The starting design is a 227-residue antibody Fv that sits against a largely helical surface of its target, a putative bacterial transposase, and engages it with both chains. Every structure and effect described here is a prediction, and none rests on a binding measurement.

Target sequence: MQRAFKVTLIPNHNQQVLINKTIGCARYVYNRFLALKQELYATEQKTLNYNACSQQLTILKKEIEWLKEVDKFALQNSLKNLETAYKNFFTDLKKSKNKKGVGFPRFKKN

Starting design: VH: QVQLVQSGAEVKKPGASVKVSCKAFGYTFTGQIIHWVRQAPGQGLEWVGWISMKKGKTRYAQKFQGRVTMTRDTSISTAYMELSRLRSDDTAVYYCARNNVLQVPRRFSWGQGTMVTVSS VL: DIQMTQSPSSVSASVGDRVTIACQASQYIFDDLNWYQQRPGKAPQLLIYAAGNLESGVPSRFSGSGSGTDFTLTINSLQPEDFATYYCQQALLLPPTFGGGTKLEIK

Co-folded model of the target and the binder:
Amino acid sequence: MQRAFKVTLIPNHNQQVLINKTIGCARYVYNRFLALKQELYATEQKTLNYNACSQQLTILKKEIEWLKEVDKFALQNSLKNLETAYKNFFTDLKKSKNKKGVGFPRFKKN
Amino acid sequence: QVQLVQSGAEVKKPGASVKVSCKAFGYTFTGQIIHWVRQAPGQGLEWVGWISMKKGKTRYAQKFQGRVTMTRDTSISTAYMELSRLRSDDTAVYYCARNNVLQVPRRFSWGQGTMVTVSS
Amino acid sequence: DIQMTQSPSSVSASVGDRVTIACQASQYIFDDLNWYQQRPGKAPQLLIYAAGNLESGVPSRFSGSGSGTDFTLTINSLQPEDFATYYCQQALLLPPTFGGGTKLEIK
């Protein structure tokens, strides 16, 4: 007799709430710092690297209490993903002969 | 928080220009943006443009492009908005409002407003 | 630019009433919404930042809620000094953009 048991990890209610909150917070951090980078470039002709964004995230968490409820590495990973998106943008810009077709990183949706 | 003090009320004729000042106290220039927002009598708030205090970069609402000039003098911590070729529908209170692009969550501090009246 | 739609444009209410004002953004702005009170002849004054955080010195009868595109300002137990015009403002992107305002009048 052949028996195969497939174990699927199904979060309980509390785990599902935390997962959803973490996803939302990670998206918020990504999009908030995308806005910051766009504005700083427009106003100061400066960019922020990952380390500068991480320092600003620490400040943001002091002002926005619900960001403290999720894993800090999930939020820091959002900043790393943003850094990668900007690196990809600048790489694409350098390679493109028609720079009009190269778009800035986009806000993340649900 | 930063206190913003604006120049006094102005009465102008159509076709003239007006220059409104906004002095900021208690600040650094890094990341500081001065916005100009106007409000016609009985109307809502209308964004006119911004100027970055450190670099002097500007952006104007399309409606005002070609008629508005924003400048600043960092030695006296003052921003200016000049609106030319005035029309009667430019009659409004002109506010300066400040934010710092590096501060989160984003908050704005407002000046007291400058009434500009354009009448024949 | 992000369009902000505010409703109603005016409300008539009595002291002690509960009033709710709505604000809708044309695109997702997360929690980056501010509420202002403006009394006649005065500059707008910040009441609420980041959708639900009361500015220092603002009475607890004011509250903000919402996220994403739909936001609400609530005033519980209206006081005589609360008769003013209220504006929402998105704070996610420059330029800042404002709702059309809600004038709160005494009945």

Residues are numbered sequentially along each chain, not by an antibody scheme. Heavy-chain CDR-H1 and CDR-H2 gather around target Thr43, Glu44 and Gln45, where a helix gives way to a loop. CDR-H3 lays nonpolar side chains against target residues including Leu40 and Leu60, while heavy-chain Arg106 and Arg107 form salt bridges with target Glu39 and Glu63, respectively. The light chain meets target Tyr28, Asn31, Glu39, Trp66 and Phe107, and light-chain Asp32 pairs with target Arg32.

In round 1, the heavy-chain R106P variant is expected to bind less tightly than the starting design. Heavy-chain Arg106 lies near the like charge of target Arg32 but forms a salt bridge with target Glu39. With proline, the complex cannot be placed reliably, so there are no new contacts to compare. Loss of the charge pair and a constrained loop backbone are both plausible causes. The starting design is retained.

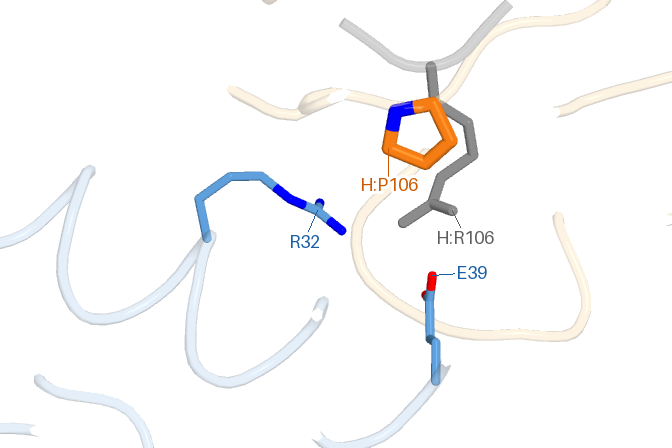
Heavy-chain R106P is shown beside target Arg32 and Glu39, with the old side chain in gray, the new one in orange and target residues in blue. Dashes in these pictures mark polar contacts in a single prediction; the description keeps to bonds found in a majority of the models.

In round 2, predicted affinity for the heavy-chain V104L variant goes up. Valine rests against target Arg32 and Leu60; leucine keeps those contacts and also reaches target Phe33. The longer aliphatic side chain probably fills the space among these helical residues more completely. The variant becomes the best design so far.

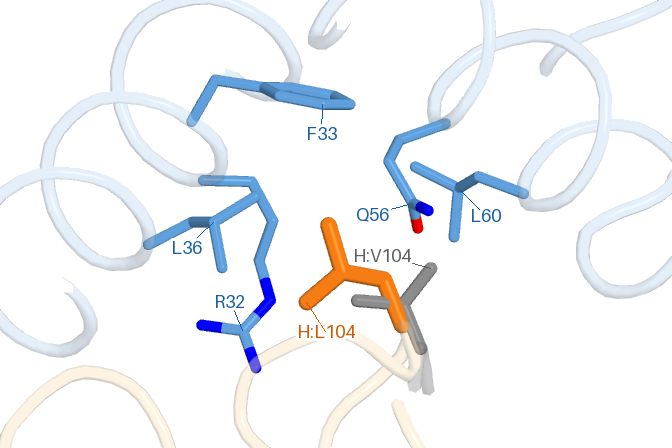
Heavy-chain V104L is shown with target Arg32, Phe33, Leu36, Gln56 and Leu60.

In round 3, with the best design so far as the baseline, heavy-chain I33V/L102S lowers predicted affinity. Heavy-chain Val33 touches target Thr43 as isoleucine does, but heavy-chain Ser102 only grazes target Leu36, Leu40 and Gln56, whereas leucine packs against Leu40. Among other shifts, the backbone hydrogen bond from heavy-chain Gly31 to target Glu44 disappears. A small polar side chain probably covers this nonpolar patch poorly, although the two replacements cannot be separated. Neither is kept.

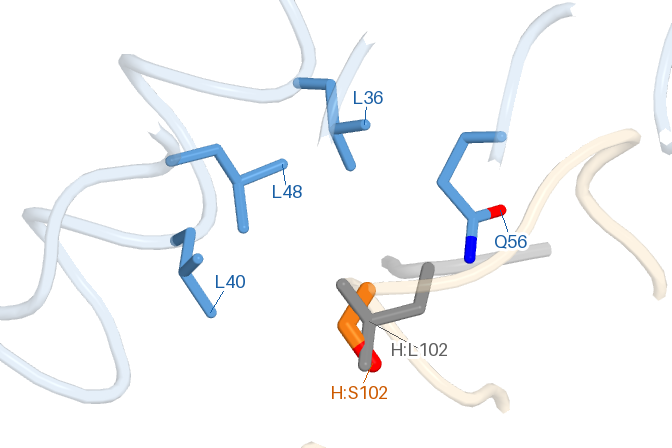
Heavy-chain L102S is shown with target Leu36, Leu40, Leu48 and Gln56.

In round 4, heavy-chain P105Y/R106D seems to hurt modelled binding severely. Beforehand, heavy-chain Pro105 lies against target Leu60, Glu63 and Ile64, and heavy-chain Arg106 pairs with target Glu39; afterwards, no dependable binding arrangement emerges. Aspartate could be repelled by that glutamate, and removing proline could reshape CDR-H3, but both explanations are conjecture. The pair is discarded.

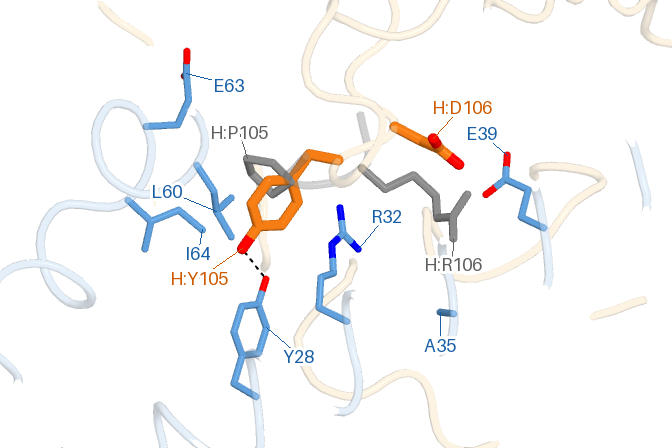
Heavy-chain P105Y/R106D is shown with target residues including Arg32, Glu39, Leu60, Glu63 and Ile64.

In round 5, with heavy-chain L102F and light-chain N53I, predicted binding holds steady. The phenylalanine keeps leucine's contact with target Leu40 and extends to target Leu48 and Gln56. Light-chain position 53, in CDR-L2, merely brushes target Glu63 and Ile64 with either side chain. The site around heavy-chain position 102 apparently has room for a ring, yet the added contacts bring no net benefit in this pairing. Neither replacement is carried forward.

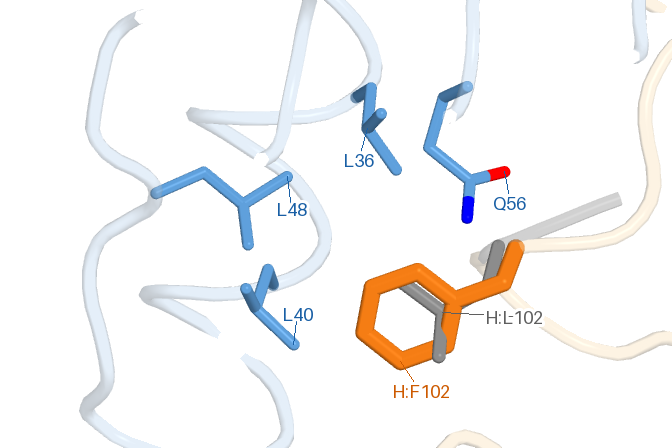
Heavy-chain L102F is shown with target Leu36, Leu40, Leu48 and Gln56.

In round 6, the heavy-chain W50H/K55H/L104M variant is expected to bind far less tightly than the best design so far. In CDR-H2, the original tryptophan contacts target Thr43 and the lysine contacts target Glu44, while the CDR-H3 leucine meets target Arg32, Phe33 and Leu60. The variant's placement is too uncertain to show what becomes of these contacts, and no single replacement can be blamed. All three are dropped.

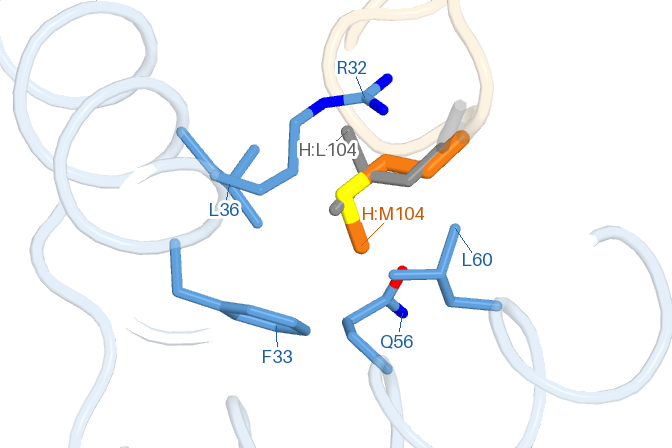
Heavy-chain L104M is shown with target Arg32, Phe33, Leu36, Gln56 and Leu60.

In round 7, predicted affinity for the variant combining heavy-chain K57R and light-chain L92F rises sharply. In CDR-H2, the lysine contacts only target Gln45, whereas arginine also lies against target Ala42 and Thr43 and hydrogen-bonds to the Ala42 backbone. In CDR-L3, the leucine scarcely reaches target Arg32 and Ala35, whereas phenylalanine rests on target Asn31, Arg32 and Phe107 and makes a backbone hydrogen bond to Arg32. Arginine suits the exposed carbonyls at a helix end, and the ring probably fills unused space, so either or both may contribute. Both enter the best design so far.

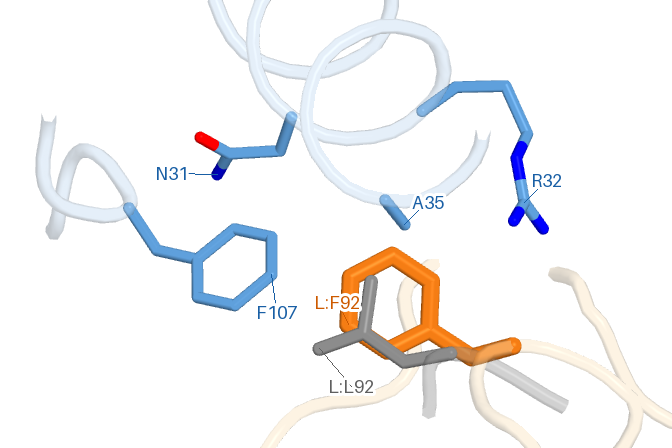
Light-chain L92F is shown with target Asn31, Arg32, Ala35 and Phe107.

In round 8, against this new baseline, heavy-chain R107L with light-chain F30L/Y49L lowers computed affinity. Heavy-chain Arg107 and light-chain framework residue Tyr49 engage target Glu63 through a salt bridge and a hydrogen bond, respectively, and neither leucine that replaces them holds a stable contact. Light-chain Leu30 stays on target Tyr28 and Asn31 but trades target Arg27 for Arg32. Depriving the glutamate of its polar partners is a likely cost, though not one tested alone. The replacements are not kept.

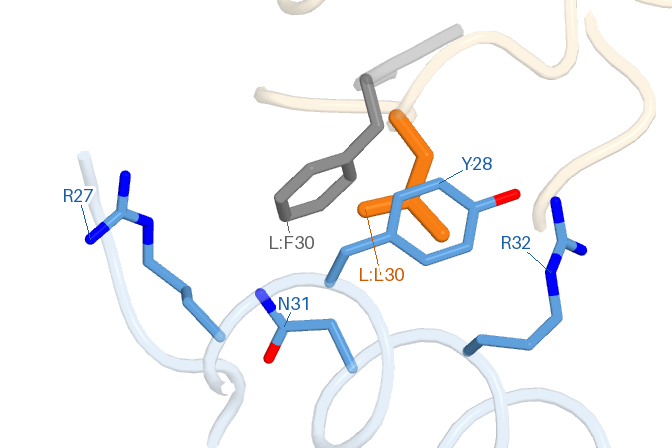
Light-chain F30L is shown with target Arg27, Tyr28, Asn31 and Arg32.

In round 9, heavy-chain L104W/R106K with light-chain Y49K appears to impair predicted binding. Tryptophan gives up leucine's contacts with target Phe33 and Leu36 and picks up target Glu63 and Ile64, while neighbouring heavy-chain Pro105 loses its packing. Heavy-chain Lys106 preserves the salt bridge to target Glu39, but light-chain Lys49 loses tyrosine's hydrogen bond to target Glu63. The bulky indole may displace the loop, although the other replacements could share responsibility. None is retained.

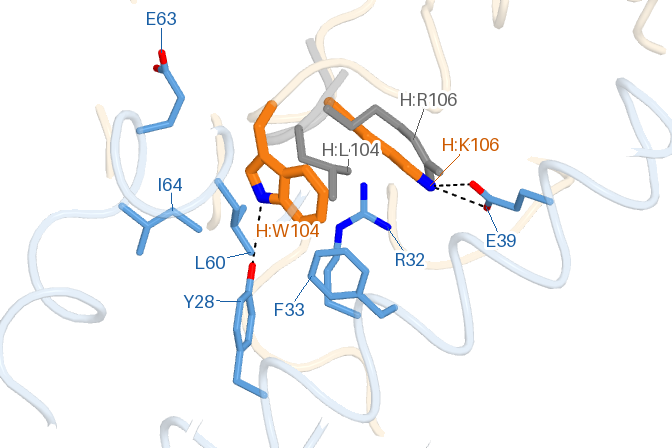
Heavy-chain L104W/R106K is shown with target residues including Arg32, Phe33, Glu39, Leu60, Glu63 and Ile64.

In round 10, with heavy-chain L104Y alone, modelled binding weakens. Leucine sits among target Arg32, Phe33, Leu36 and Leu60, whereas tyrosine contacts only target Leu60 and Ile64. Heavy-chain Pro105 again comes away from target Leu60, Glu63 and Ile64. This isolated change supports the inference that a large aromatic side chain fits the site poorly and disturbs its neighbour. Leucine stays.

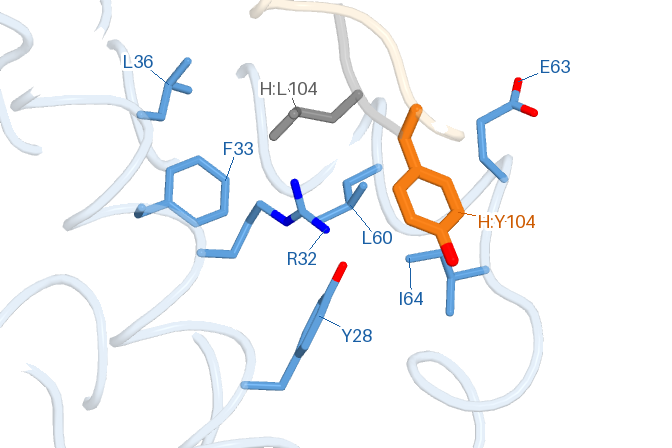
Heavy-chain L104Y is shown with target residues including Arg32, Phe33, Leu36, Leu60 and Ile64.

In round 11, the heavy-chain K55T variant is expected to bind about as well as the best design so far. Threonine keeps lysine's contact with target Glu44 and adds a hydrogen bond to the backbone of target Thr43. The new bond may do little more than replace one made with water. The replacement is not adopted.

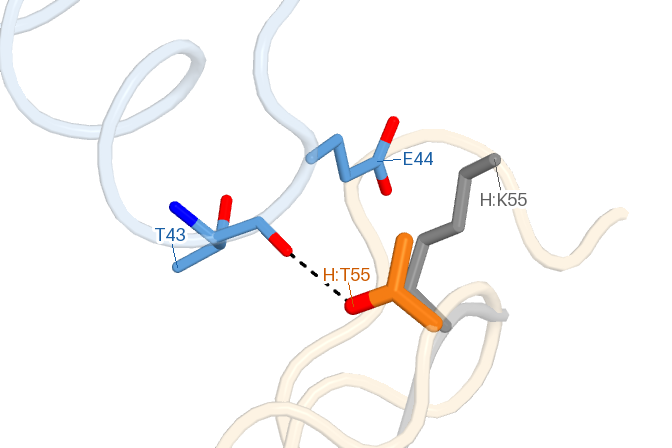
Heavy-chain K55T is shown with target Thr43 and Glu44.

In round 12, predicted affinity for the light-chain F30Y/D32E/F92W variant increases. Where phenylalanine lies against target Arg27, Tyr28 and Asn31, light-chain Tyr30 keeps the Tyr28 contact and hydrogen-bonds to Asn31. Light-chain Glu32 retains the salt bridge to target Arg32, packs against it and target Tyr28, and hydrogen-bonds to the latter. Light-chain Trp92 preserves the contacts with target Asn31 and Arg32 but not Phe107. Together, these larger side chains may better match this partly polar, partly aromatic helix face. All three are carried forward.

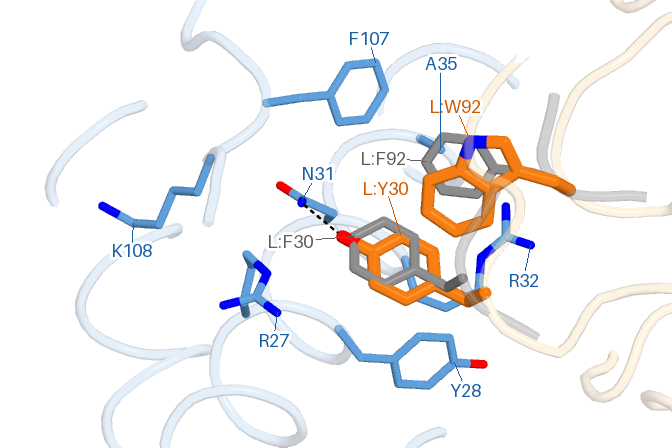
Light-chain F30Y/F92W is shown with target residues including Arg27, Tyr28, Asn31, Arg32 and Phe107.

In round 13, relative to the best design so far, the light-chain reversion E32D keeps computed affinity near baseline. Aspartate lets go of target Tyr28 but maintains the salt bridge with target Arg32, and light-chain Trp92 now touches that tyrosine. Either acid therefore seems adequate, which suggests that the preceding gain owes more to light-chain F30Y, F92W or both. Glutamate remains in place.

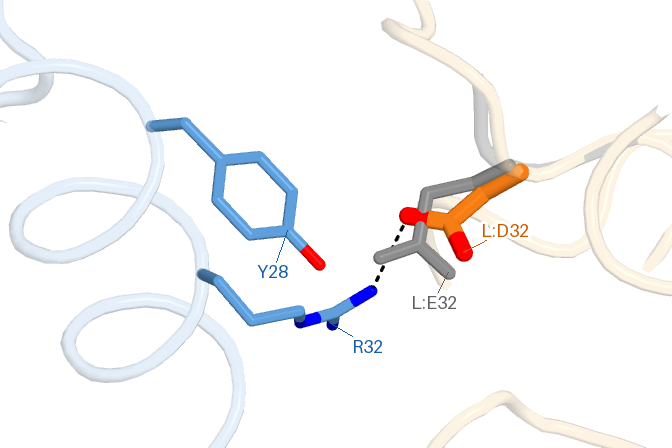
Light-chain E32D is shown with target Tyr28 and Arg32.

In round 14, heavy-chain L102K/Q103N/L104A seems to damage predicted binding greatly. Heavy-chain Leu102 covers target Leu40 and Leu48 and makes a backbone hydrogen bond to target Gln56, whereas lysine only skims Gln56. Alanine gives up the close packing of heavy-chain Leu104 against target Arg32, Phe33, Leu36 and Leu60, and heavy-chain position 103 is marginal with either amide. Removing both leucines probably strips much of the nonpolar contact from CDR-H3, though their separate shares are unknown. The variant is set aside.

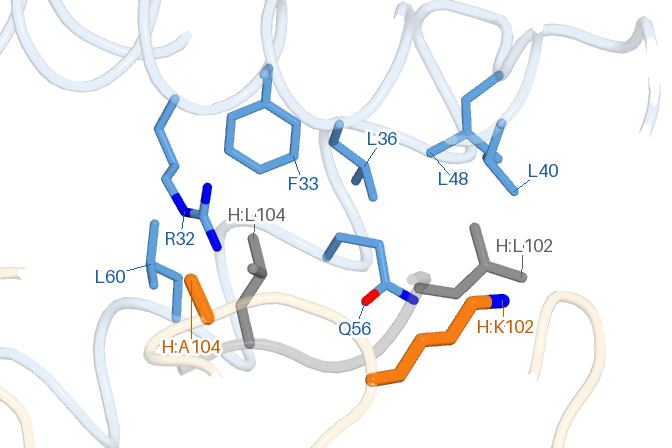
Heavy-chain L102K/L104A is shown with target Arg32, Phe33, Leu36, Leu40, Leu48, Gln56 and Leu60.

In round 15, with heavy-chain F29H, modelled binding is essentially unchanged. This CDR-H1 phenylalanine makes only glancing contact with target Glu44, and histidine makes no lasting contact, consistent with a position at the fringe of the interface. Phenylalanine is retained.

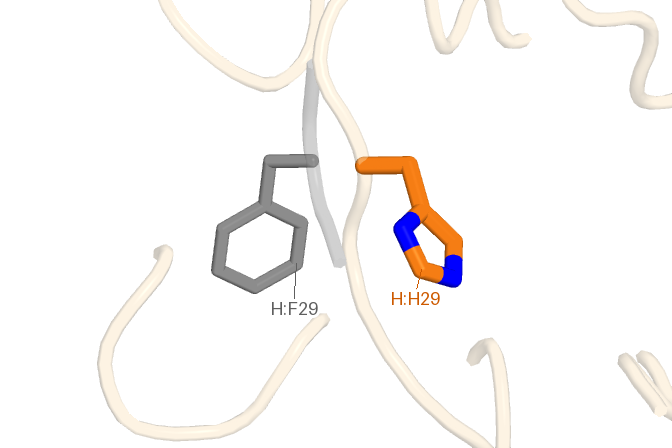
Heavy-chain F29H is shown, with no target residue near enough to be drawn.

The best design overall is the one from round 12, which is predicted to bind far better than the start. It differs from the starting design by heavy-chain K57R/V104L and light-chain F30Y/D32E/L92W, and its interface is modelled with confidence.

Final design: VH: QVQLVQSGAEVKKPGASVKVSCKAFGYTFTGQIIHWVRQAPGQGLEWVGWISMKKGRTRYAQKFQGRVTMTRDTSISTAYMELSRLRSDDTAVYYCARNNVLQLPRRFSWGQGTMVTVSS VL: DIQMTQSPSSVSASVGDRVTIACQASQYIYDELNWYQQRPGKAPQLLIYAAGNLESGVPSRFSGSGSGTDFTLTINSLQPEDFATYYCQQAWLLPPTFGGGTKLEIK

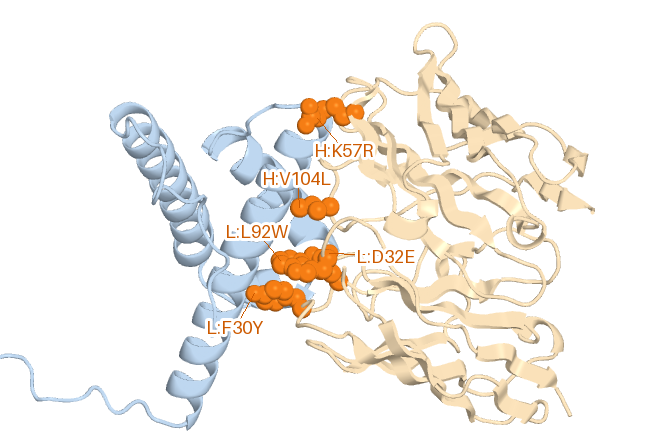
The whole final complex is shown with the target in pale blue, the binder in pale orange and the side chains that differ from the start as orange spheres.

Against this target, the predictions favor a nonpolar CDR-H3 core flanked by charge pairs. Heavy-chain position 104 does best with leucine against target Arg32, Phe33, Leu36 and Leu60; valine appears too short and tyrosine too bulky. Heavy-chain position 102 suits a sizeable hydrophobic residue, leucine or apparently phenylalanine, over target Leu40 and Leu48. Around this core, the favored designs keep heavy-chain Pro105, a positive charge at heavy-chain position 106 for target Glu39, and heavy-chain Arg107 and light-chain Tyr49 for target Glu63.

Along target Tyr28, Asn31 and Arg32, the predictions favor aromatic residues at light-chain positions 30 and 92 and either acid at light-chain position 32. Near target Ala42, they favor arginine at heavy-chain position 57, although support for this residue and the aromatics comes from combined replacements. The changes tried at heavy-chain positions 29 and 55 make little difference. The predictions argue against proline at heavy-chain position 106 and large rings at heavy-chain position 104. On the less specific evidence of combined replacements, they also disfavor an acid at heavy-chain position 106, small or polar substitutes for the CDR-H3 leucines, and leaving target Glu63 without its polar partners.